# Reading a nanobody interface, substitution by substitution

The target is a DUF1801 domain-containing protein from Hydrogenophaga sp. PAMC20947: MTPFQSQAVAAKFASYPPEAREALLALREIAWETARSMPEVGGIEETLKWGEPAYGTKSKVGSTVRMDWKTRAPGSYALYFNCQTDLVETFRTLFPNDFVFEGNRALVFRLGETIPADSVAFCMAAAFSYHLNKKKQRSSAPRRSGR

The starting binder is a nanobody: DVQLVESGGGLVQAGGSLRLSCAASGFTFSDYNMYWGRQAPGKGREWVSGIMYDGNIKAYASSVKGRFTISRDNAKNTLYLQMNNLKPEDTALYYCVKIDTVDDDDSGSSGIYIYWGQGTQVTVSS

The site is mostly helical, with hydrophobic target residues such as Leu94 and Phe122 alongside charged ones such as Glu40, Asp86 and Lys134. Numbering runs sequentially along each chain, without an antibody scheme. All structures and outcomes here are computed, not measured. Each variant modifies the incumbent, the best design so far, and is compared with it.

## 1. Asn33→Gln and Ile99→Phe

What follows from Asn33→Gln in CDR1 with Ile99→Phe in CDR3? The variant comes out far behind in the prediction, with no reliable pose. Asn33 only grazes the target, while Ile99 rests against target Thr90 and Leu94. Both replacements are larger, so crowding is plausible, but neither can be singled out.

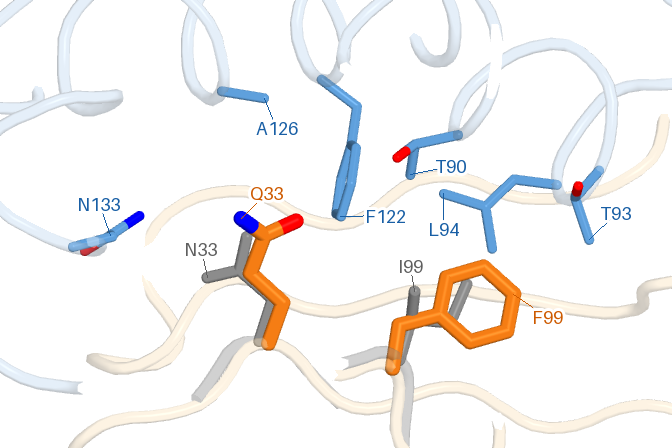
Ile99→Phe and Asn33→Gln near target Thr90, Leu94, Phe122 and Asn133, with old side chains gray, new ones orange and target residues blue. Only one of the repeated predictions is pictured each time, with dashes for its possible hydrogen bonds; the discussion ignores those that don't recur across predictions.

## 2. Asn33→Leu and Thr101→Phe

How does Asn33→Leu fare with Thr101→Phe in CDR3? Predicted affinity falls sharply, and the complex cannot be placed confidently. Thr101 contacts target Asp86 and hydrogen-bonds to Lys134. Phenylalanine's ring cannot make that bond, though Leu33 may share the blame.

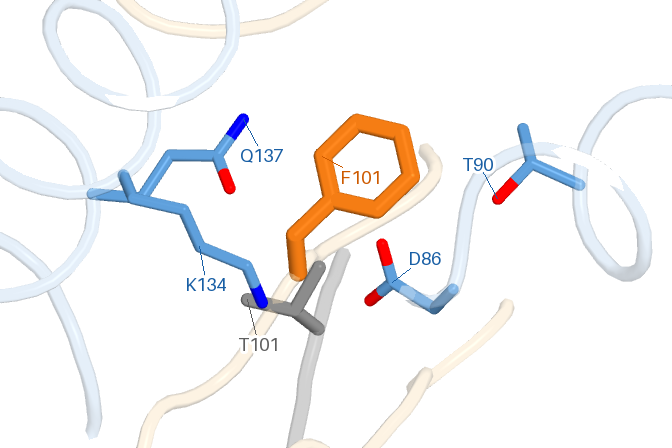
Thr101→Phe near target Asp86 and Lys134.

## 3. Ser109→Arg

What does Ser109→Arg do in CDR3? The variant is predicted to bind better and becomes the incumbent. Ser109 has no stable contact, whereas Arg109 lies against target Gln84 and forms a backbone hydrogen bond with it. Neighboring Ser110 gains a backbone-to-backbone bond with Gln84, contact with target Thr85 and a hydrogen bond to Tyr130. The benefit seems to come from seating this whole stretch of loop.

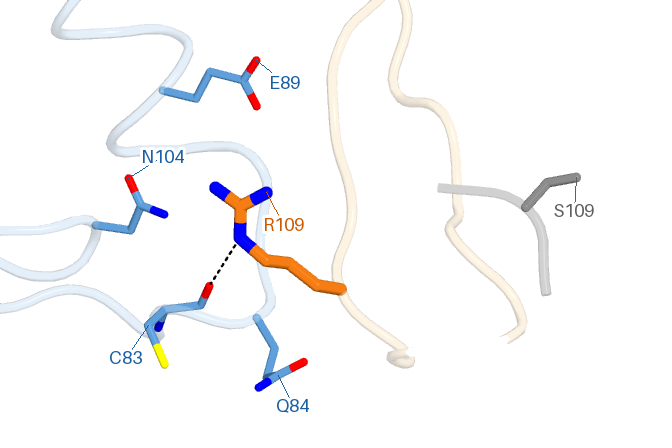
Ser109→Arg near target Gln84 and Glu89, with the old binder laid onto the new pose.

## 4. Tyr35→Ile and Ser110→Tyr

What about Tyr35→Ile in CDR1 with Ser110→Tyr? The pair lands far behind in the prediction, without a dependable pose. In the incumbent, Tyr35 covers target Leu94 and Phe122, and Ser110 fits against Gln84, Thr85 and Tyr130. Shrinking the first or enlarging the second could each spoil the fit.

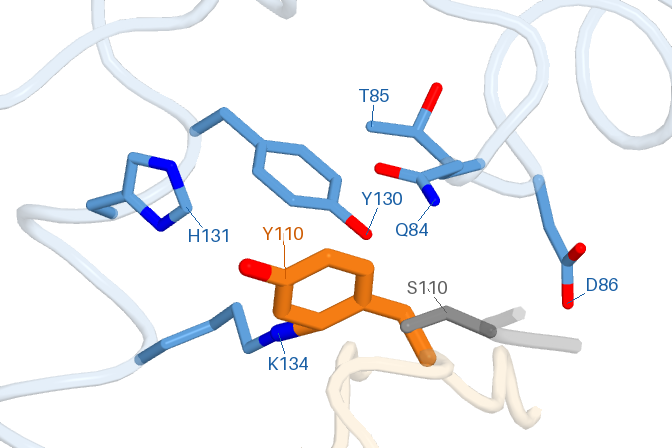
Ser110→Tyr near target Gln84, Thr85 and Tyr130.

## 5. Ile99→Thr

How does Ile99→Thr perform alone? It is predicted to bind much worse, and no convincing pose emerges. Ile99 now only brushes target Thr90 and Leu94, too little to explain the loss. A smaller, polar side chain may suit this hydrophobic spot poorly, or support CDR3 less well.

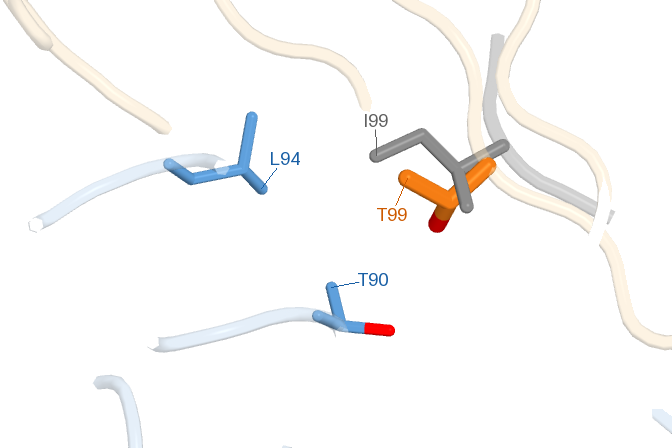
Ile99→Thr near target Thr90 and Leu94.

## 6. Lys58→Tyr

What happens with Lys58→Tyr in CDR2? Predicted affinity drops steeply. Both side chains merely skim target Asp118 and Phe122. Elsewhere, Ile57 and Thr101 gain contacts, but Asp103 loses its salt bridge to target Arg138, and Arg109 and Ser110 lose contacts with Gln84. The harm appears indirect.

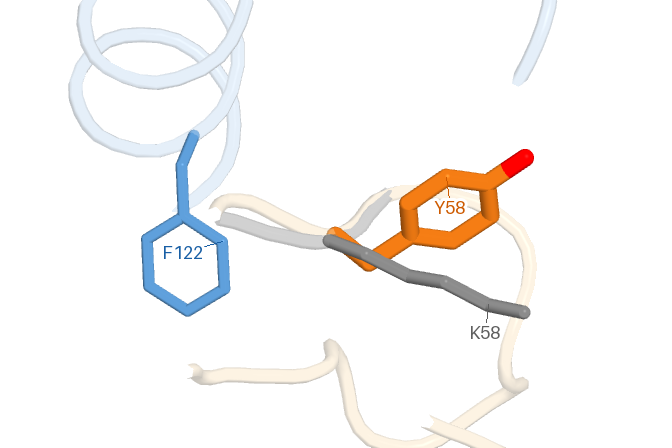
Lys58→Tyr near target Phe122.

## 7. Tyr53→Phe and Asp100→Thr

Does Tyr53→Phe in CDR2, with Asp100→Thr in CDR3, make a difference? Predicted affinity holds about level, and the incumbent stays. Phe53 keeps the ring's contact with target Asn133 and adds Glu40, while Thr100 gives up only a faint touch on target Asp86. Tyrosine's hydroxyl looks dispensable, unless the substitutions offset each other.

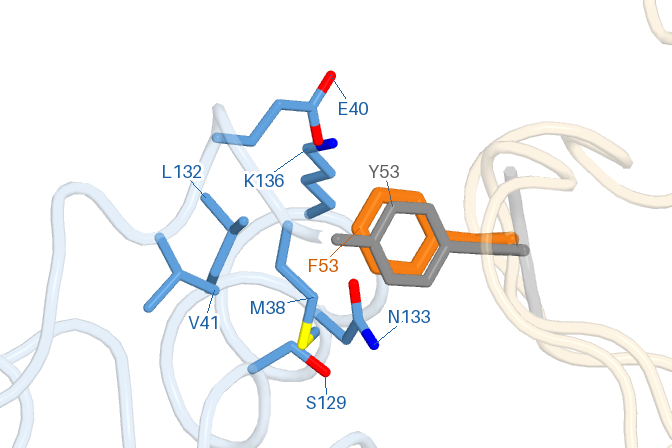
Tyr53→Phe near target Glu40 and Asn133.

## 8. Tyr53→Gln

And Tyr53→Gln on its own? The prediction is essentially a tie, so it is not kept. Glutamine's amide replaces ring packing with a hydrogen bond to target Asn133. Meanwhile, binder Asp54 nears the like-charged target Glu40, and Ser110 loses its bond to target Tyr130. Position 53 seems to accept either chemistry.

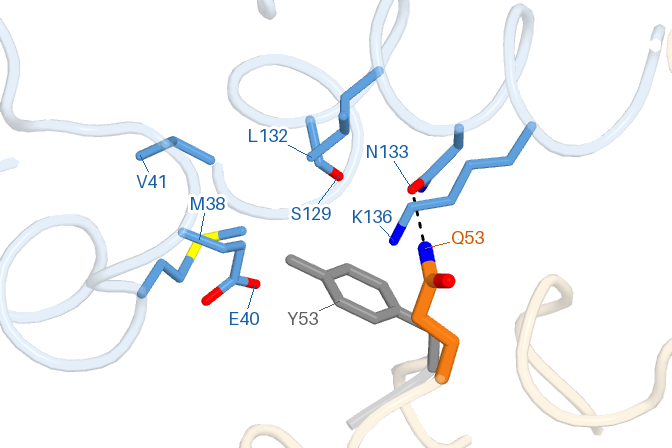
Tyr53→Gln near target Glu40 and Asn133.

## 9. Ile57→Ser and Asp103→Glu

Where does Ile57→Ser in CDR2, with Asp103→Glu in CDR3, end up? It finishes far behind in the prediction. Ile57 nestles against target Met38, Ala121 and Phe122; serine hardly reaches Ser37. Glu103 keeps the salt bridge to target Arg138 but loses that to Lys134, and binder Asp54 approaches target Glu40. Lost hydrophobic packing is a likely cause, though it is not isolated.

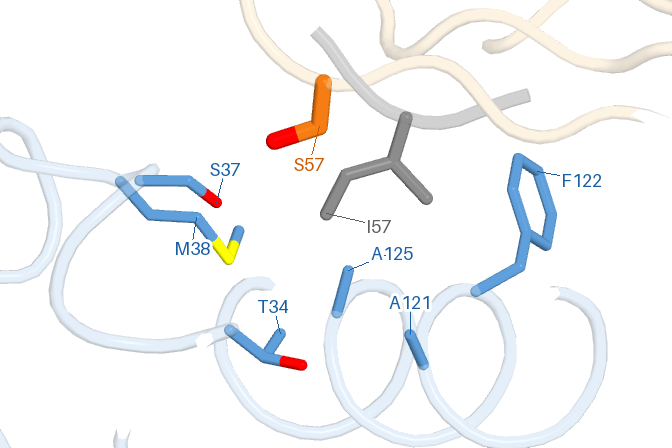
Ile57→Ser near target Met38, Ala121 and Phe122.

## 10. Gly111→Leu

What is the effect of Gly111→Leu in CDR3? Predicted affinity falls. Glycine lightly touches target Asp86 and Glu89, and leucine finds no lasting partner. Arg109 and Ser110 lose contacts with target Gln84, as does Thr101 with Lys134. The loop may need glycine's flexibility or small size.

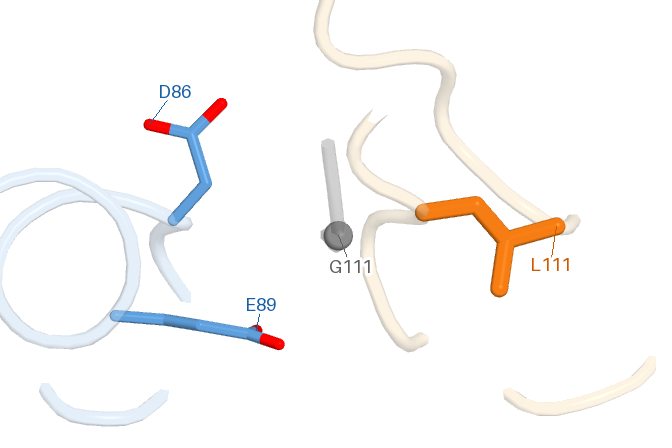
Gly111→Leu near target Asp86 and Glu89.

## 11. Thr28→His and Ile51→Trp

How do Thr28→His in CDR1 and Ile51→Trp in CDR2 fare together? The variant is predicted to bind far worse, leaving its pose uncertain. Thr28 grazes target Ser140 and Ile51 grazes Phe122, so contacts explain little. Position 51 usually faces into a nanobody's fold, where tryptophan might not fit.

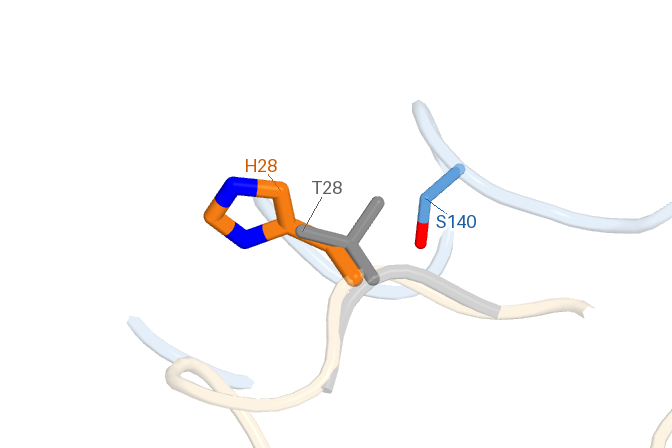
Thr28→His near target Ser140, with the variant laid onto the earlier design's pose.

## 12. Asp31→Glu and Asp100→Arg

What comes of Asp31→Glu in CDR1 with Asp100→Arg? They come out behind in the prediction. Glu31 still meets target Lys136 but loses the backbone bond to Gln137, and Arg100 finds no steady contact. Although Asn33 gains packing against target Phe122, CDR3 loses its Gln84 contacts and its salt bridge to Lys134. Either substitution could be responsible.

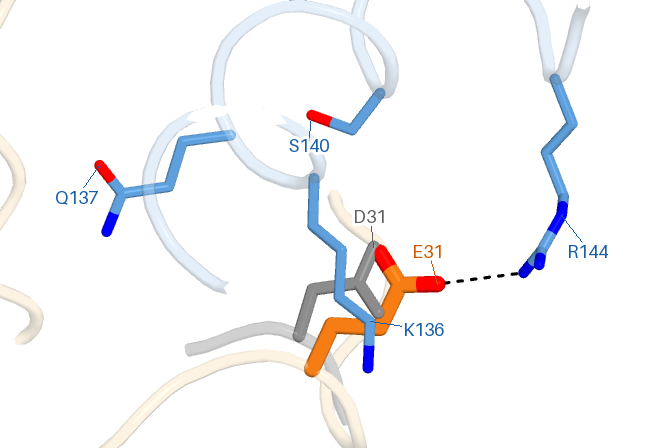
Asp31→Glu near target Lys136 and Gln137.

## 13. Tyr35→Ile

What does Tyr35→Ile do with Ser110 left in place? Predicted affinity again plunges, with no trustworthy pose, so this substitution alone suffices for an outcome like variant 4's. Isoleucine is hydrophobic too, but probably lacks the ring's reach across target Leu94 and Phe122.

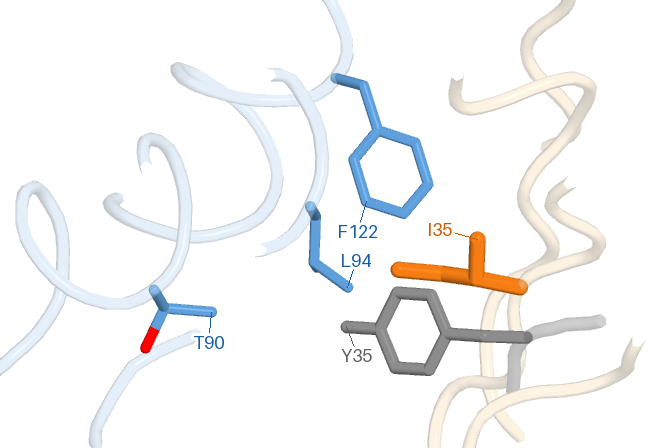
Tyr35→Ile near target Leu94 and Phe122.

## 14. Met52→Tyr

How does Met52→Tyr work out in CDR2? It is predicted to bind much worse. Tyrosine retains methionine's contacts with target Phe122 and Ala125, adds Met38, and hydrogen-bonds to the backbone of Phe122, Ala125 and Ala126. These gains do not explain the outcome. Binder Asp54 moves near target Glu40, but does so in variant 8 too. Perhaps the rigid ring fits less comfortably than flexible methionine.

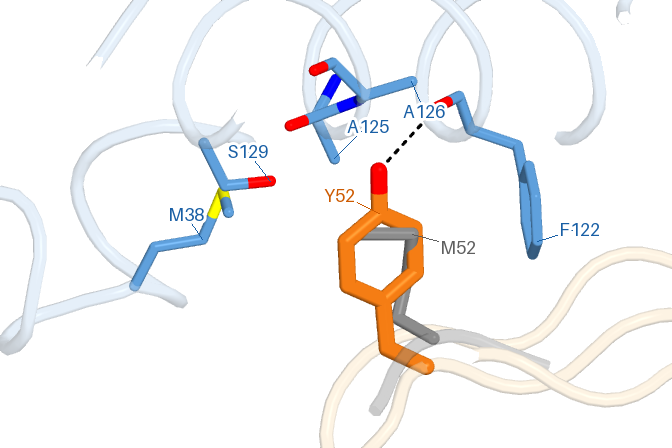
Met52→Tyr near target Met38, Phe122, Ala125 and Ala126.

## 15. Asp54→Asn and Thr101→Ser

What about Asp54→Asn in CDR2 with Thr101→Ser? Predicted affinity rises, and both enter the incumbent. Asp54 only skims target Ser37, while neutral Asn54 hydrogen-bonds to Glu40, which an aspartate would tend to repel. Ser101 keeps threonine's bond to target Asp86 and adds one to Lys134. Binder Tyr60 also gains a backbone bond to target Asp118. The credit cannot be divided between the substitutions.

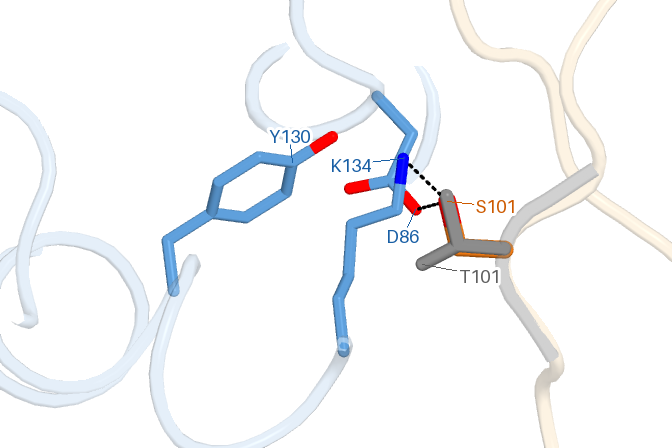
Thr101→Ser near target Asp86 and Lys134.

## 16. Ser110→Asp

Does Ser110→Asp shift the balance? Predicted binding is about unchanged, and serine stays. Aspartate preserves the bonds to target Gln84 and Tyr130 and turns a hydrogen bond with Lys134 into a salt bridge. The nearby negative charge of target Asp86 may cancel that gain.

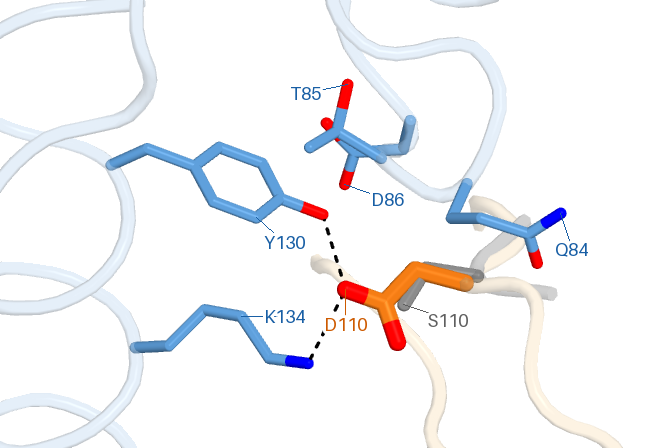
Ser110→Asp near target Gln84, Asp86, Tyr130 and Lys134.

## 17. Asp31→Ala and Tyr53→Phe

What results from Asp31→Ala with Tyr53→Phe? The variant comes out ahead in the prediction, and both are kept. Ala31 loses a bond to target Ser140 but retains Lys136 contact and the backbone bond to Gln137. Phe53 gives up a hydrogen bond to target Glu40 and extends its packing to Met38.

Nearby, Asn54 gains a bond to target Ser37's backbone and Ile57 reaches Thr34, while CDR3 loses bonds to Tyr130 and Lys134. Closer CDR2 packing may outweigh those losses. Phe53 brings no gain in variant 7's different setting, so neither substitution earns sole credit.

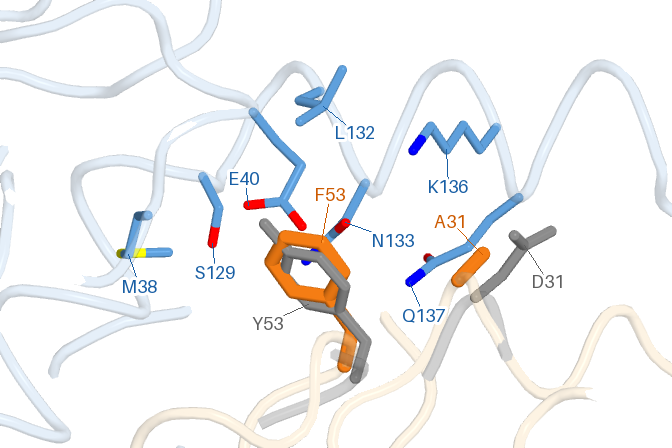
Tyr53→Phe and Asp31→Ala near target Met38, Glu40, Lys136 and Gln137.

## What the predictions favor

The best design carries Asp31→Ala, Tyr53→Phe, Asp54→Asn, Thr101→Ser and Ser109→Arg. It has a confidently modelled interface and is predicted to bind far better than the start: DVQLVESGGGLVQAGGSLRLSCAASGFTFSAYNMYWGRQAPGKGREWVSGIMFNGNIKAYASSVKGRFTISRDNAKNTLYLQMNNLKPEDTALYYCVKIDSVDDDDSGRSGIYIYWGQGTQVTVSS

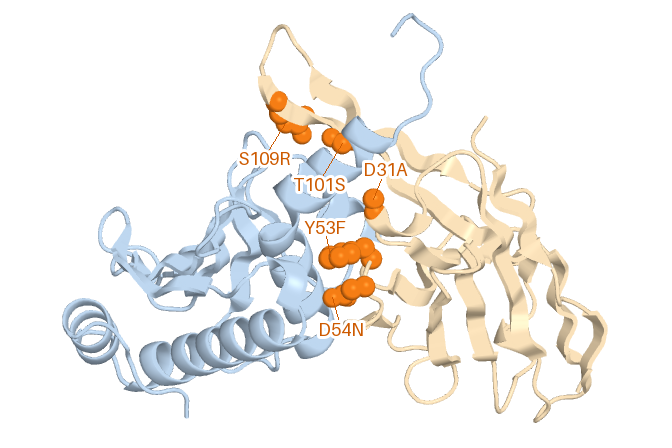
The final complex, with the target pale blue, the binder pale orange and side chains that differ from the start as orange spheres.

The predictions favor a closely fitted hydrophobic center. Binder Tyr35, Trp47, Met52, Ile57, Ala59 and Ile99 cover the patch around target Leu94, Phe95 and Phe122. Single substitutions argue most clearly for keeping the ring at 35, flexible methionine at 52 and nonpolar isoleucine at 99.

Around that center, they favor neutral Asn54 beside target Glu40 and a small hydroxyl at 101 between target Asp86 and Lys134, with Phe53 and Ala31 at the rim, though all four arrive in pairs. Arg109, which finally forms a salt bridge with target Glu89, and serine or aspartate at 110 hold CDR3 against target Gln84.

The predictions discourage shrinking the central hydrophobic residues, putting tyrosine at 52 or 58, and adding bulk at Gly111. Even a residue that hardly meets the target may help position those that do.